Target, the HTH-type transcriptional regulator hpr from Salisediminibacterium (possibly a single domain of it): MNREYEQHILLNHIRAASKTVDDDWQRNAKSIGLTAAEQHILWIVHSYESLSVTDIADIGLWDRSTVMQVLKRMQGKDLIEMQKDHYDRRRSFVYLTDAGKQKRVESSQFEFEMYTFMKKYFEDKKELLEGMNDFFKAANTHFHGKSFINWLEHSKESDMFKDKKE

Starting binder, an 80-residue minibinder: SAVLAEFDRMAAELERLLGAMQQAVRDGDDDRLEAAKSEAFTLRKASNRSLRKHRGLMATPSGPRLQQAVYESQRFALNN

Predicted starting complex, target first:
């Protein structure tokens, strides 16, 4: 099997696996009555206590106008509050309300099918998992720059999976 | 007040940590950069909680100073 064909196969596996991951996130969002974007923002802000709209856009890989539209809907649902910056009134900081924090807790109790599969599959394949993470880190750094990777590596201190043990 | 003094203390430390991160980048010292980022992250979380708890203090000089230090240190850490 030549290298170009192997790369073609890999790209199709990435596309198919990405659909499974997206389906997990869609099911999670549905279970808490939110859109996928609203749910992702709960997780992004939770890790930082508060973030500017620009930070949320960078981390979420969205443009700023999309983030503002989603935040307005979340504010109408009493999931977040926004505080304008003193020095630049176009800059806003986002906090979760108590209701938003509760929705994030509900979301964290969801069982992700892909994650459950990966835990079992990689149980005795630590080197393979490391190799896959190395590849995706390289690809995501190339296409998305440092801000996404810096968020991801900072999430090692996140309580996403530690909270499920408690 | 004790809260205003705490705002000033947190802001000064975040300003120091921003400087430390900037210097670590100039020196190419990744270990020092990551240590400063981690320390700043912990302090920013406490700062954001305190800013939220005491929103009325944004009318004092200490509130905006702390908020700016949070913002600038977060922007630098995220982009480096």

The site on the target includes helical residues such as Y48, D55, D58, N150 and H154, a loop running from E49 to S52, strands bearing E81, Q83, F93 and Y95, and another loop carrying D85, H86, Y87 and R91. The binder meets it with its second and third helices. All structures and binding outcomes here come from computation, and none has been measured.

Each variant is built on, and compared with, the parent sequence, meaning the best design so far. Substitutions always name binder residues.

## Variant K45Y

Does K45Y weaken binding?

Prediction: Yes, severely. In the second helix of the starting binder, K45 lies against the target's E49. With tyrosine there, the complex cannot be modelled reliably. A rigid, neutral ring probably suits this acidic neighbour less well than a flexible, positive chain. K45 stays.

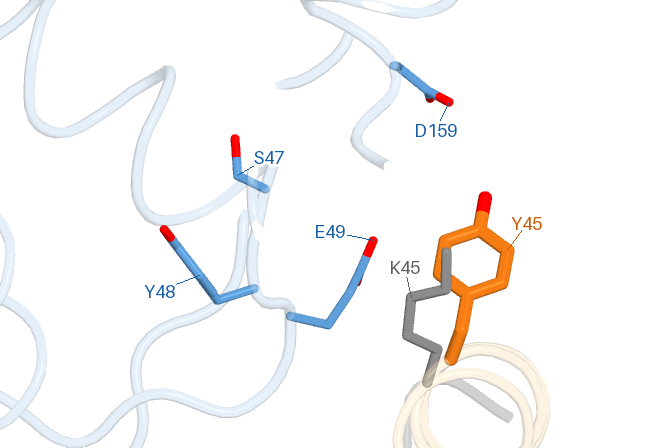
K45Y beside target S47, Y48, E49 and D159, with the old side chain gray, the new one orange and target residues blue. These views use one predicted model apiece and draw its polar contacts as dashes; the text goes by what most predictions agree on, which may be fewer bonds.

## Variant K45R

Suppose K45R were introduced into the binder. What would happen to its binding?

Prediction: Probably little change at all. Arginine keeps lysine's contact with target E49 and adds a salt bridge to it, along with packing on target Y48 and a hydrogen bond to the backbone of S47. Either positive side chain seems to serve, but the extra contacts bring no clear gain, so the parent sequence is unchanged.

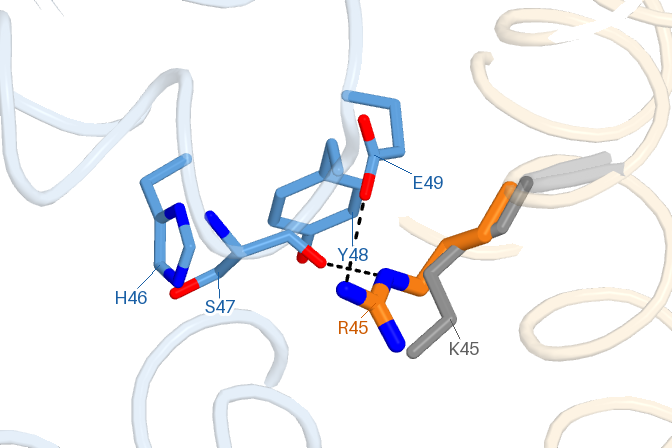
K45R with target H46, S47, Y48 and E49.

## Variant L51A, R52W

Will L51A and R52W together let the binder engage the target more strongly?

Prediction: Yes, more strongly. Both lie in the second helix, and position 51 only grazes target Y95 before and after. R52 forms a salt bridge with target E81, rests on Y95 and hydrogen-bonds to the L96 backbone, but it also sits near the target's positive K101. W52 instead lays its broad ring against E81 and Y95.

Binder R55 loses its own salt bridge to E81, while binder F41, N48 and Q67 gain contacts. Aromatic packing and relief from charge repulsion may explain the improvement, though neither substitution is tested alone. Both enter the parent sequence.

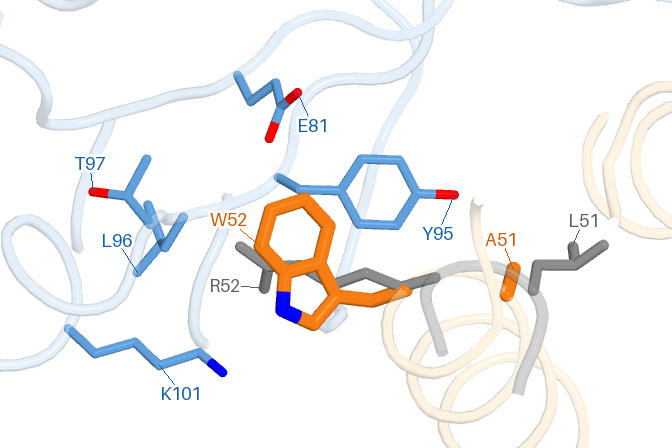
R52W and L51A with target E81, Y95, L96, T97 and K101.

## Variant Q68E

How would you summarise the binding consequence of Q68E?

Prediction: Greatly reduced binding. From the third helix, Q68 leans on target Y87 and hydrogen-bonds to R91. Glutamate keeps the Y87 contact and forms a salt bridge with R91, but it brings negative charge close to target D85, and binder Q67 loses its packing on D85. The repulsion may outweigh the new bridge. Q68 is kept.

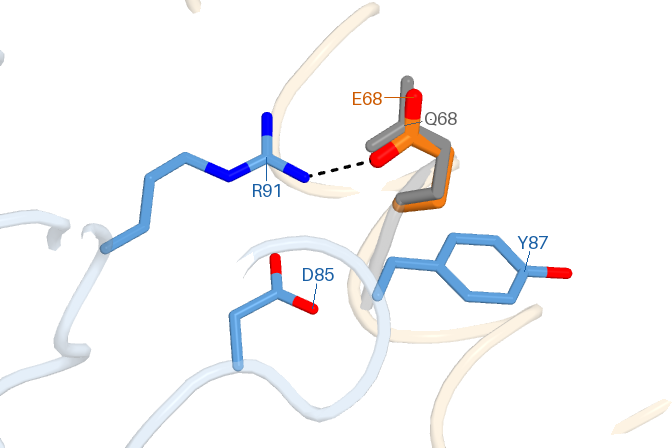
Q68E with target D85, Y87 and R91.

## Variant F41Y

What verdict would you give F41Y for binding the target?

Prediction: Very unfavourable; binding goes down. F41, in the second helix, nestles against target Y48, H154, E157 and S158. Tyrosine contacts target E49 and K156 instead, and binder K37 and S38 lose their contacts with H154 and E157. The added hydroxyl may be hard to accommodate where the plain ring sits. F41 remains.

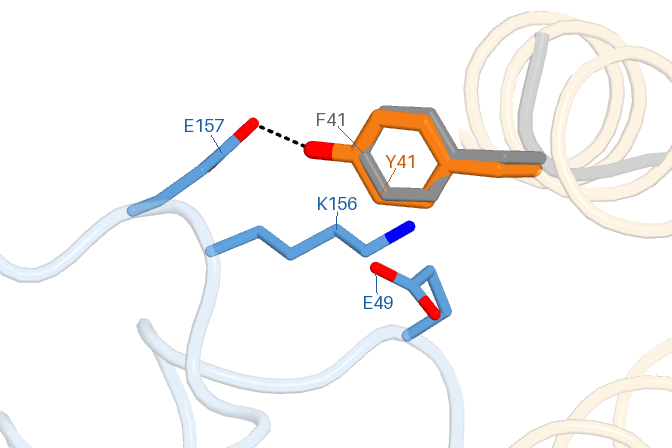
F41Y with target E49, K156 and E157, the old binder laid onto the new pose.

## Variant R49E

Is the R49E variant predicted to bind the target more strongly?

Prediction: No, it appears to bind far more weakly. The binder's R49, in the second helix, packs against the target's E49 and forms a salt bridge with it. Glutamate would turn that attraction into repulsion, and no dependable pose emerges. The substitution is dropped.

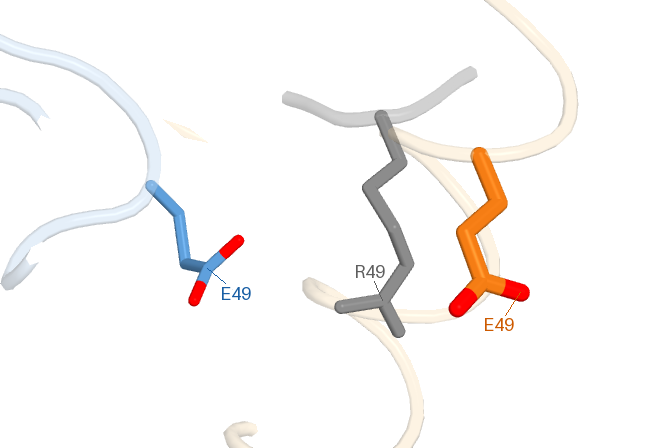
Binder R49E and target E49.

## Variant R49Y

Does R49Y weaken binding?

Prediction: Yes, sharply. Tyrosine offers a large surface and a hydroxyl, but it cannot replace arginine's salt bridge to target E49. The binder's placement becomes uncertain, which suggests that avoiding repulsion is not enough. R49 stays.

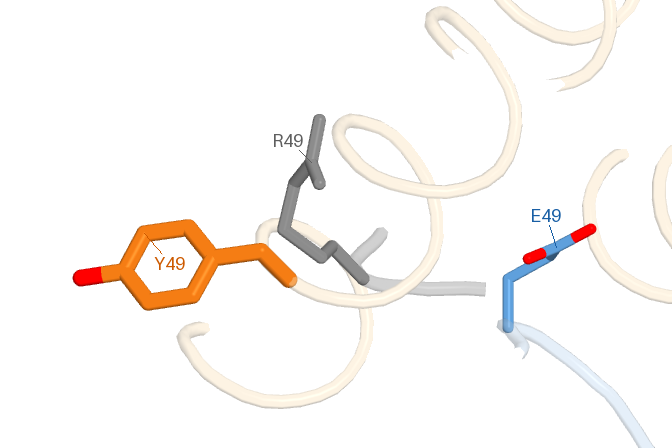
Binder R49Y and target E49.

## Variant R49M

Suppose R49M were introduced. What would happen to binding?

Prediction: It would probably weaken a great deal. Methionine is long and flexible like arginine, but it is uncharged and makes no lasting contact with the target. The binder shifts, its R44 takes up a salt bridge with target E49, and its K37 and S38 lose their hold on target N150, H154 and E157. Length alone seems insufficient, and the parent sequence stands.

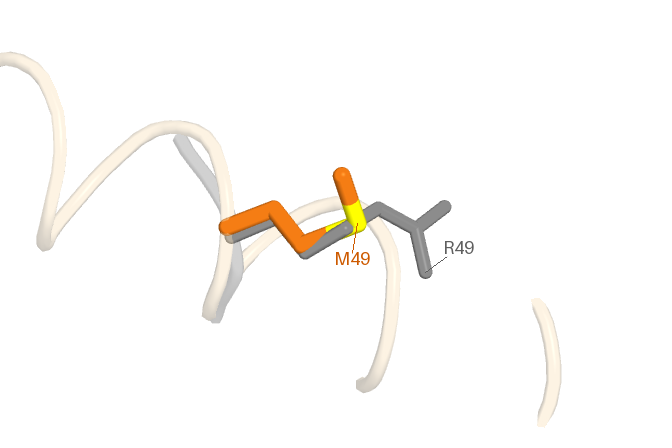
R49M, with the old binder laid onto the new pose and no target residue near enough to draw.

## Variant R49G

Will R49G let the binder engage the target more strongly?

Prediction: No, much less strongly. Glycine removes the side chain that pairs with target E49, and it also tends to destabilise helices. No trustworthy pose is found, again consistent with a need for positive charge here. Arginine is retained.

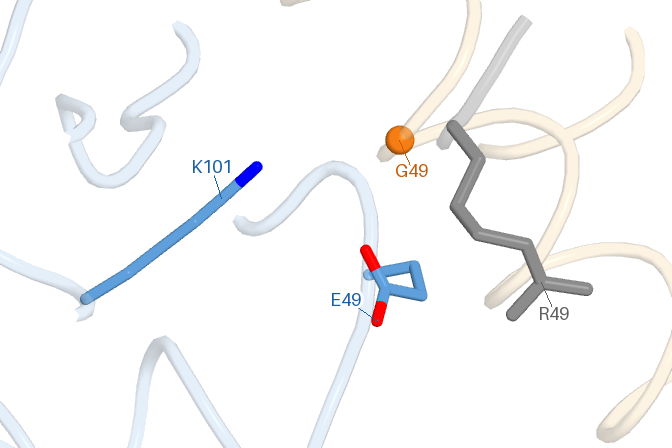
Binder R49G with target E49 and K101.

## Variant F41L, N80L

How would you summarise the effect of F41L with N80L on binding?

Prediction: Greatly reduced binding. L41 gives up phenylalanine's packing around target Y48 and H154 and only brushes E49. At the binder's tail, N80 lightly touches target K146 and N150, whereas L80 has no stable contact. The pose moves, and binder K37 loses its hydrogen bond to N150. Losing the ring is a plausible cause, but the two effects cannot be separated. Neither substitution is kept.

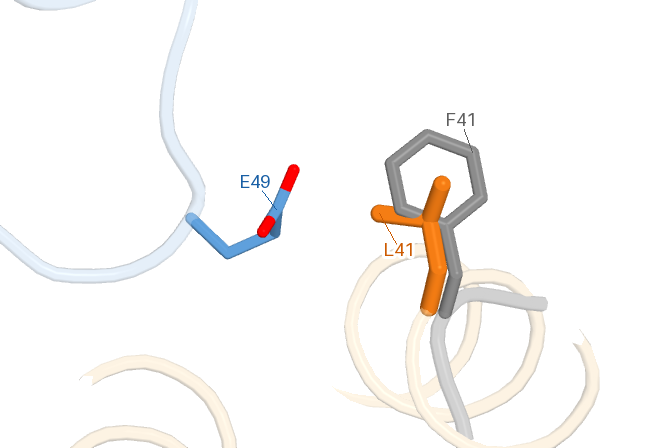
F41L and target E49, with the old binder laid onto the new pose.

## Variant M58L

What verdict would you give M58L?

Prediction: Favourable; binding goes up. Toward the end of the second helix, M58 only skims target Q83 and H86. Leucine settles against Q83. Its branched, less flexible side chain may fit this strand more snugly while remaining hydrophobic. M58L joins the parent sequence.

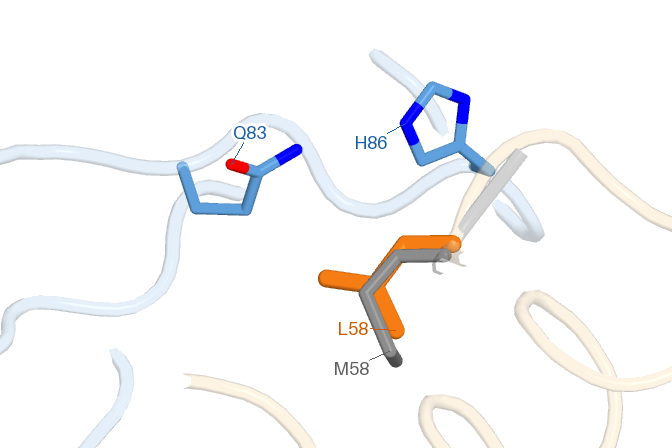
M58L with target Q83 and H86.

## Variant A59I

Is the A59I variant predicted to bind more strongly?

Prediction: No, it appears much weaker. A59 sits in the loop after the binder's second helix, just touching target H86. With isoleucine, the model finds no convincing arrangement. Extra bulk might crowd H86 or distort the loop, but so light a contact does not explain the result. A59 stays.

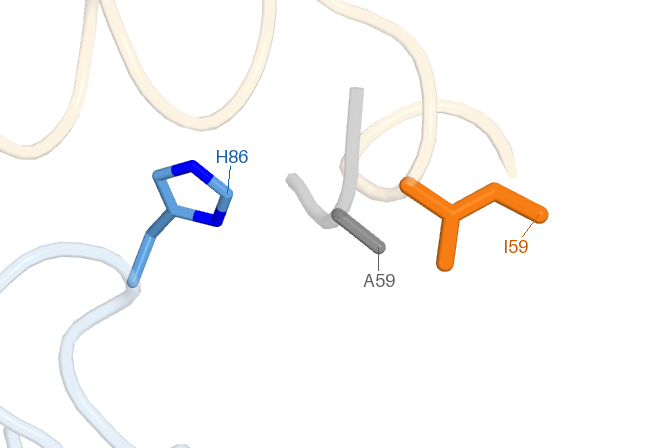
A59I and target H86.

## Variant R49I, A59G

Does combining R49I with A59G weaken binding?

Prediction: Yes, drastically. Isoleucine cannot form R49's salt bridge to target E49, and glycine removes the methyl group near target H86 and may loosen the binder's loop. The pose is unreliable. Earlier variants make position 49 the likelier cause, although this pair cannot establish that. Both substitutions are discarded.

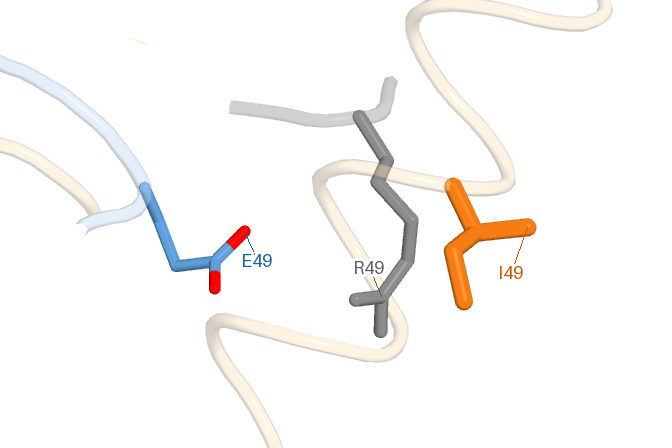
Binder R49I and target E49.

## Variant Q68E with L58

Suppose Q68E were introduced again, now that the parent sequence carries L58. What would happen?

Prediction: Binding would probably weaken greatly. Q68 still contacts target Y87 and R91, while the glutamate variant now has no credible pose. Negative charge near target D85 remains a possible reason. Glutamine is kept.

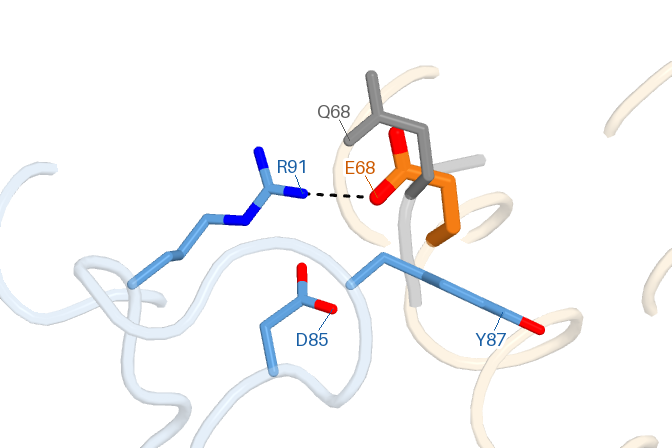
Q68E in the L58 binder, with target D85, Y87 and R91.

## Variant Q67R

Will Q67R let the binder engage the target more strongly?

Prediction: No, far less strongly. From the third helix, Q67 hydrogen-bonds to the backbone of target K84 and H86 and rests against D85 and F93. Arginine might seem a natural partner for D85, yet the binder cannot be placed with confidence. The longer side chain may be unable to reproduce the amide's close fit to the backbone. Q67 remains.

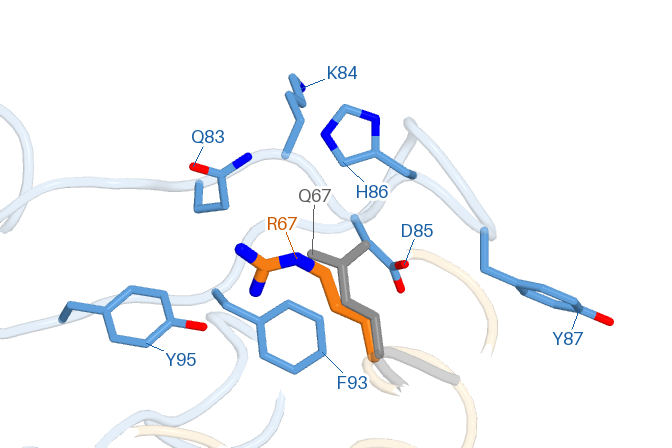
Q67R laid onto the earlier design's pose, with target Q83, K84, D85, H86, Y87, F93 and Y95.

## Variant F41Q, N48K

How would you summarise the binding consequence of F41Q with N48K?

Prediction: Greatly reduced binding. Q41 only grazes target E49 and H154, where phenylalanine packs against Y48 and H154. N48, also in the second helix, hydrogen-bonds to the backbone of target Y48 and S50, while lysine bonds to that of V45 and Y48. The binder shifts, its K37 loses the bond to target N150, and its R49 no longer packs against E49. Either substitution could be responsible, and neither is carried forward.

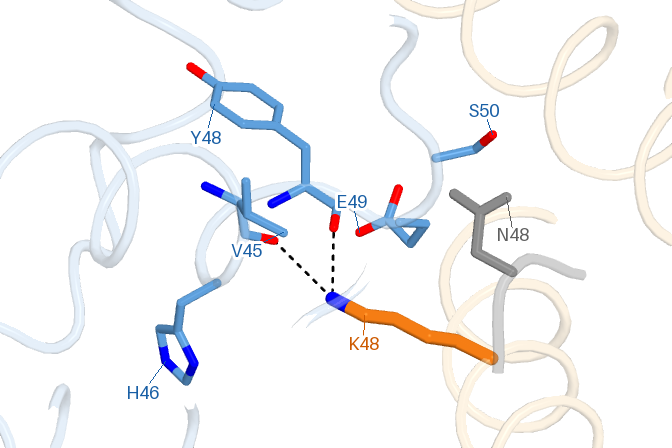
N48K with target V45, H46, Y48, E49 and S50.

## Variant R75F

What verdict would you give R75F?

Prediction: Very unfavourable; binding goes down. R75 reaches from the third helix to form salt bridges with target D55 and D58. Phenylalanine would face this acidic patch with a nonpolar ring, which probably explains why no reliable pose results. R75 stays.

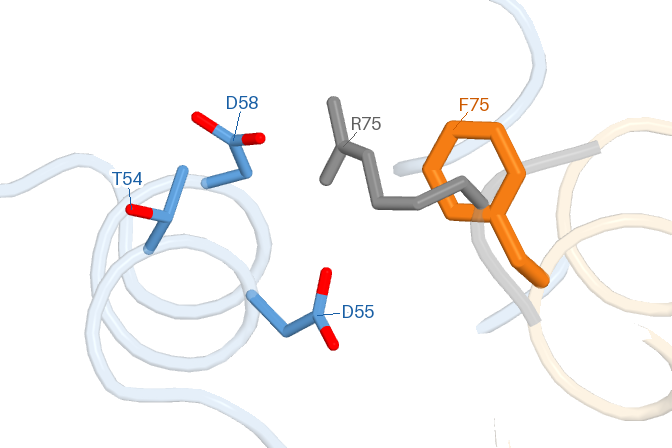
R75F with target T54, D55 and D58.

## Variant R44Q

Is the R44Q variant predicted to bind more strongly?

Prediction: Yes, it appears to bind more strongly. R44, in the second helix, has no consistent target contact, and glutamine only just reaches target Y48. Elsewhere, binder F41 gains packing on target S47, L78 gains packing on W151, and N79 hydrogen-bonds to S147, although Q74 loses contact with L51.

The light touch at position 44 hardly explains the gain. R44 contacts target E49 in several variants predicted to be much weaker, so removing it might discourage a competing pose, but that is speculation. R44Q is kept.

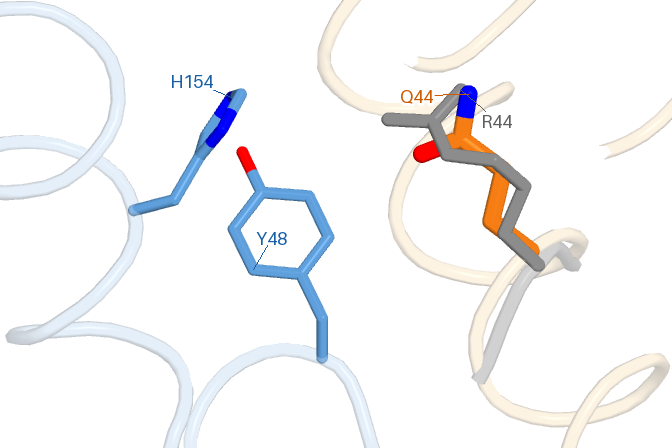
R44Q with target Y48 and H154.

## The resulting design

The best design carries R44Q, L51A, R52W and M58L. It is predicted to bind far better than the starting binder, with a confidently modelled interface.

Final sequence: SAVLAEFDRMAAELERLLGAMQQAVRDGDDDRLEAAKSEAFTLQKASNRSAWKHRGLLATPSGPRLQQAVYESQRFALNN

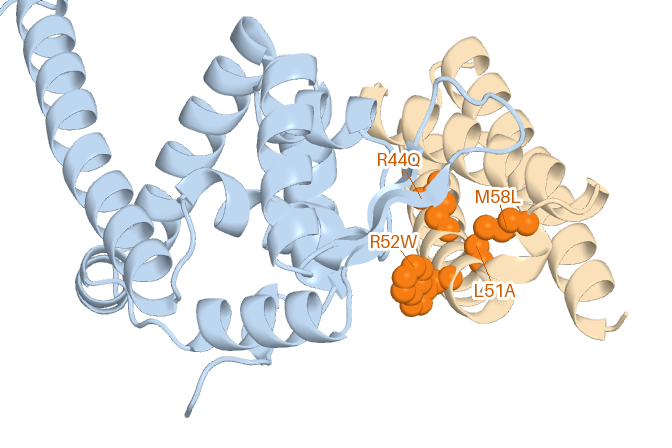
The whole final complex, with the target pale blue, the binder pale orange and side chains that differ from the start as orange spheres.

## What this target wants

The predictions favour positive side chains facing the target's acidic residues: binder R49 and either lysine or arginine at 45 beside target E49, and binder R75 against D55 and D58. They favour phenylalanine at binder position 41 against target Y48 and H154, and leucine at 58 against Q83. Tryptophan at 52, over target E81 and Y95, is favoured in combination with A51.

Neutral amides are preferred at binder positions 67 and 68, where they hydrogen-bond to the target's K84–H86 backbone and R91, and also at 44. Binder N48 bonds to the target backbone too, though it is never changed alone. Binder K37, P64, Y71 and L78 contribute to the modelled interface but remain untested.

The predictions argue against removing the positive charge at binder positions 45, 49 or 75, replacing F41 even with tyrosine, adding charge at 67 or 68, and placing a bulky isoleucine at 59. A new salt bridge alone is no assurance of better predicted binding.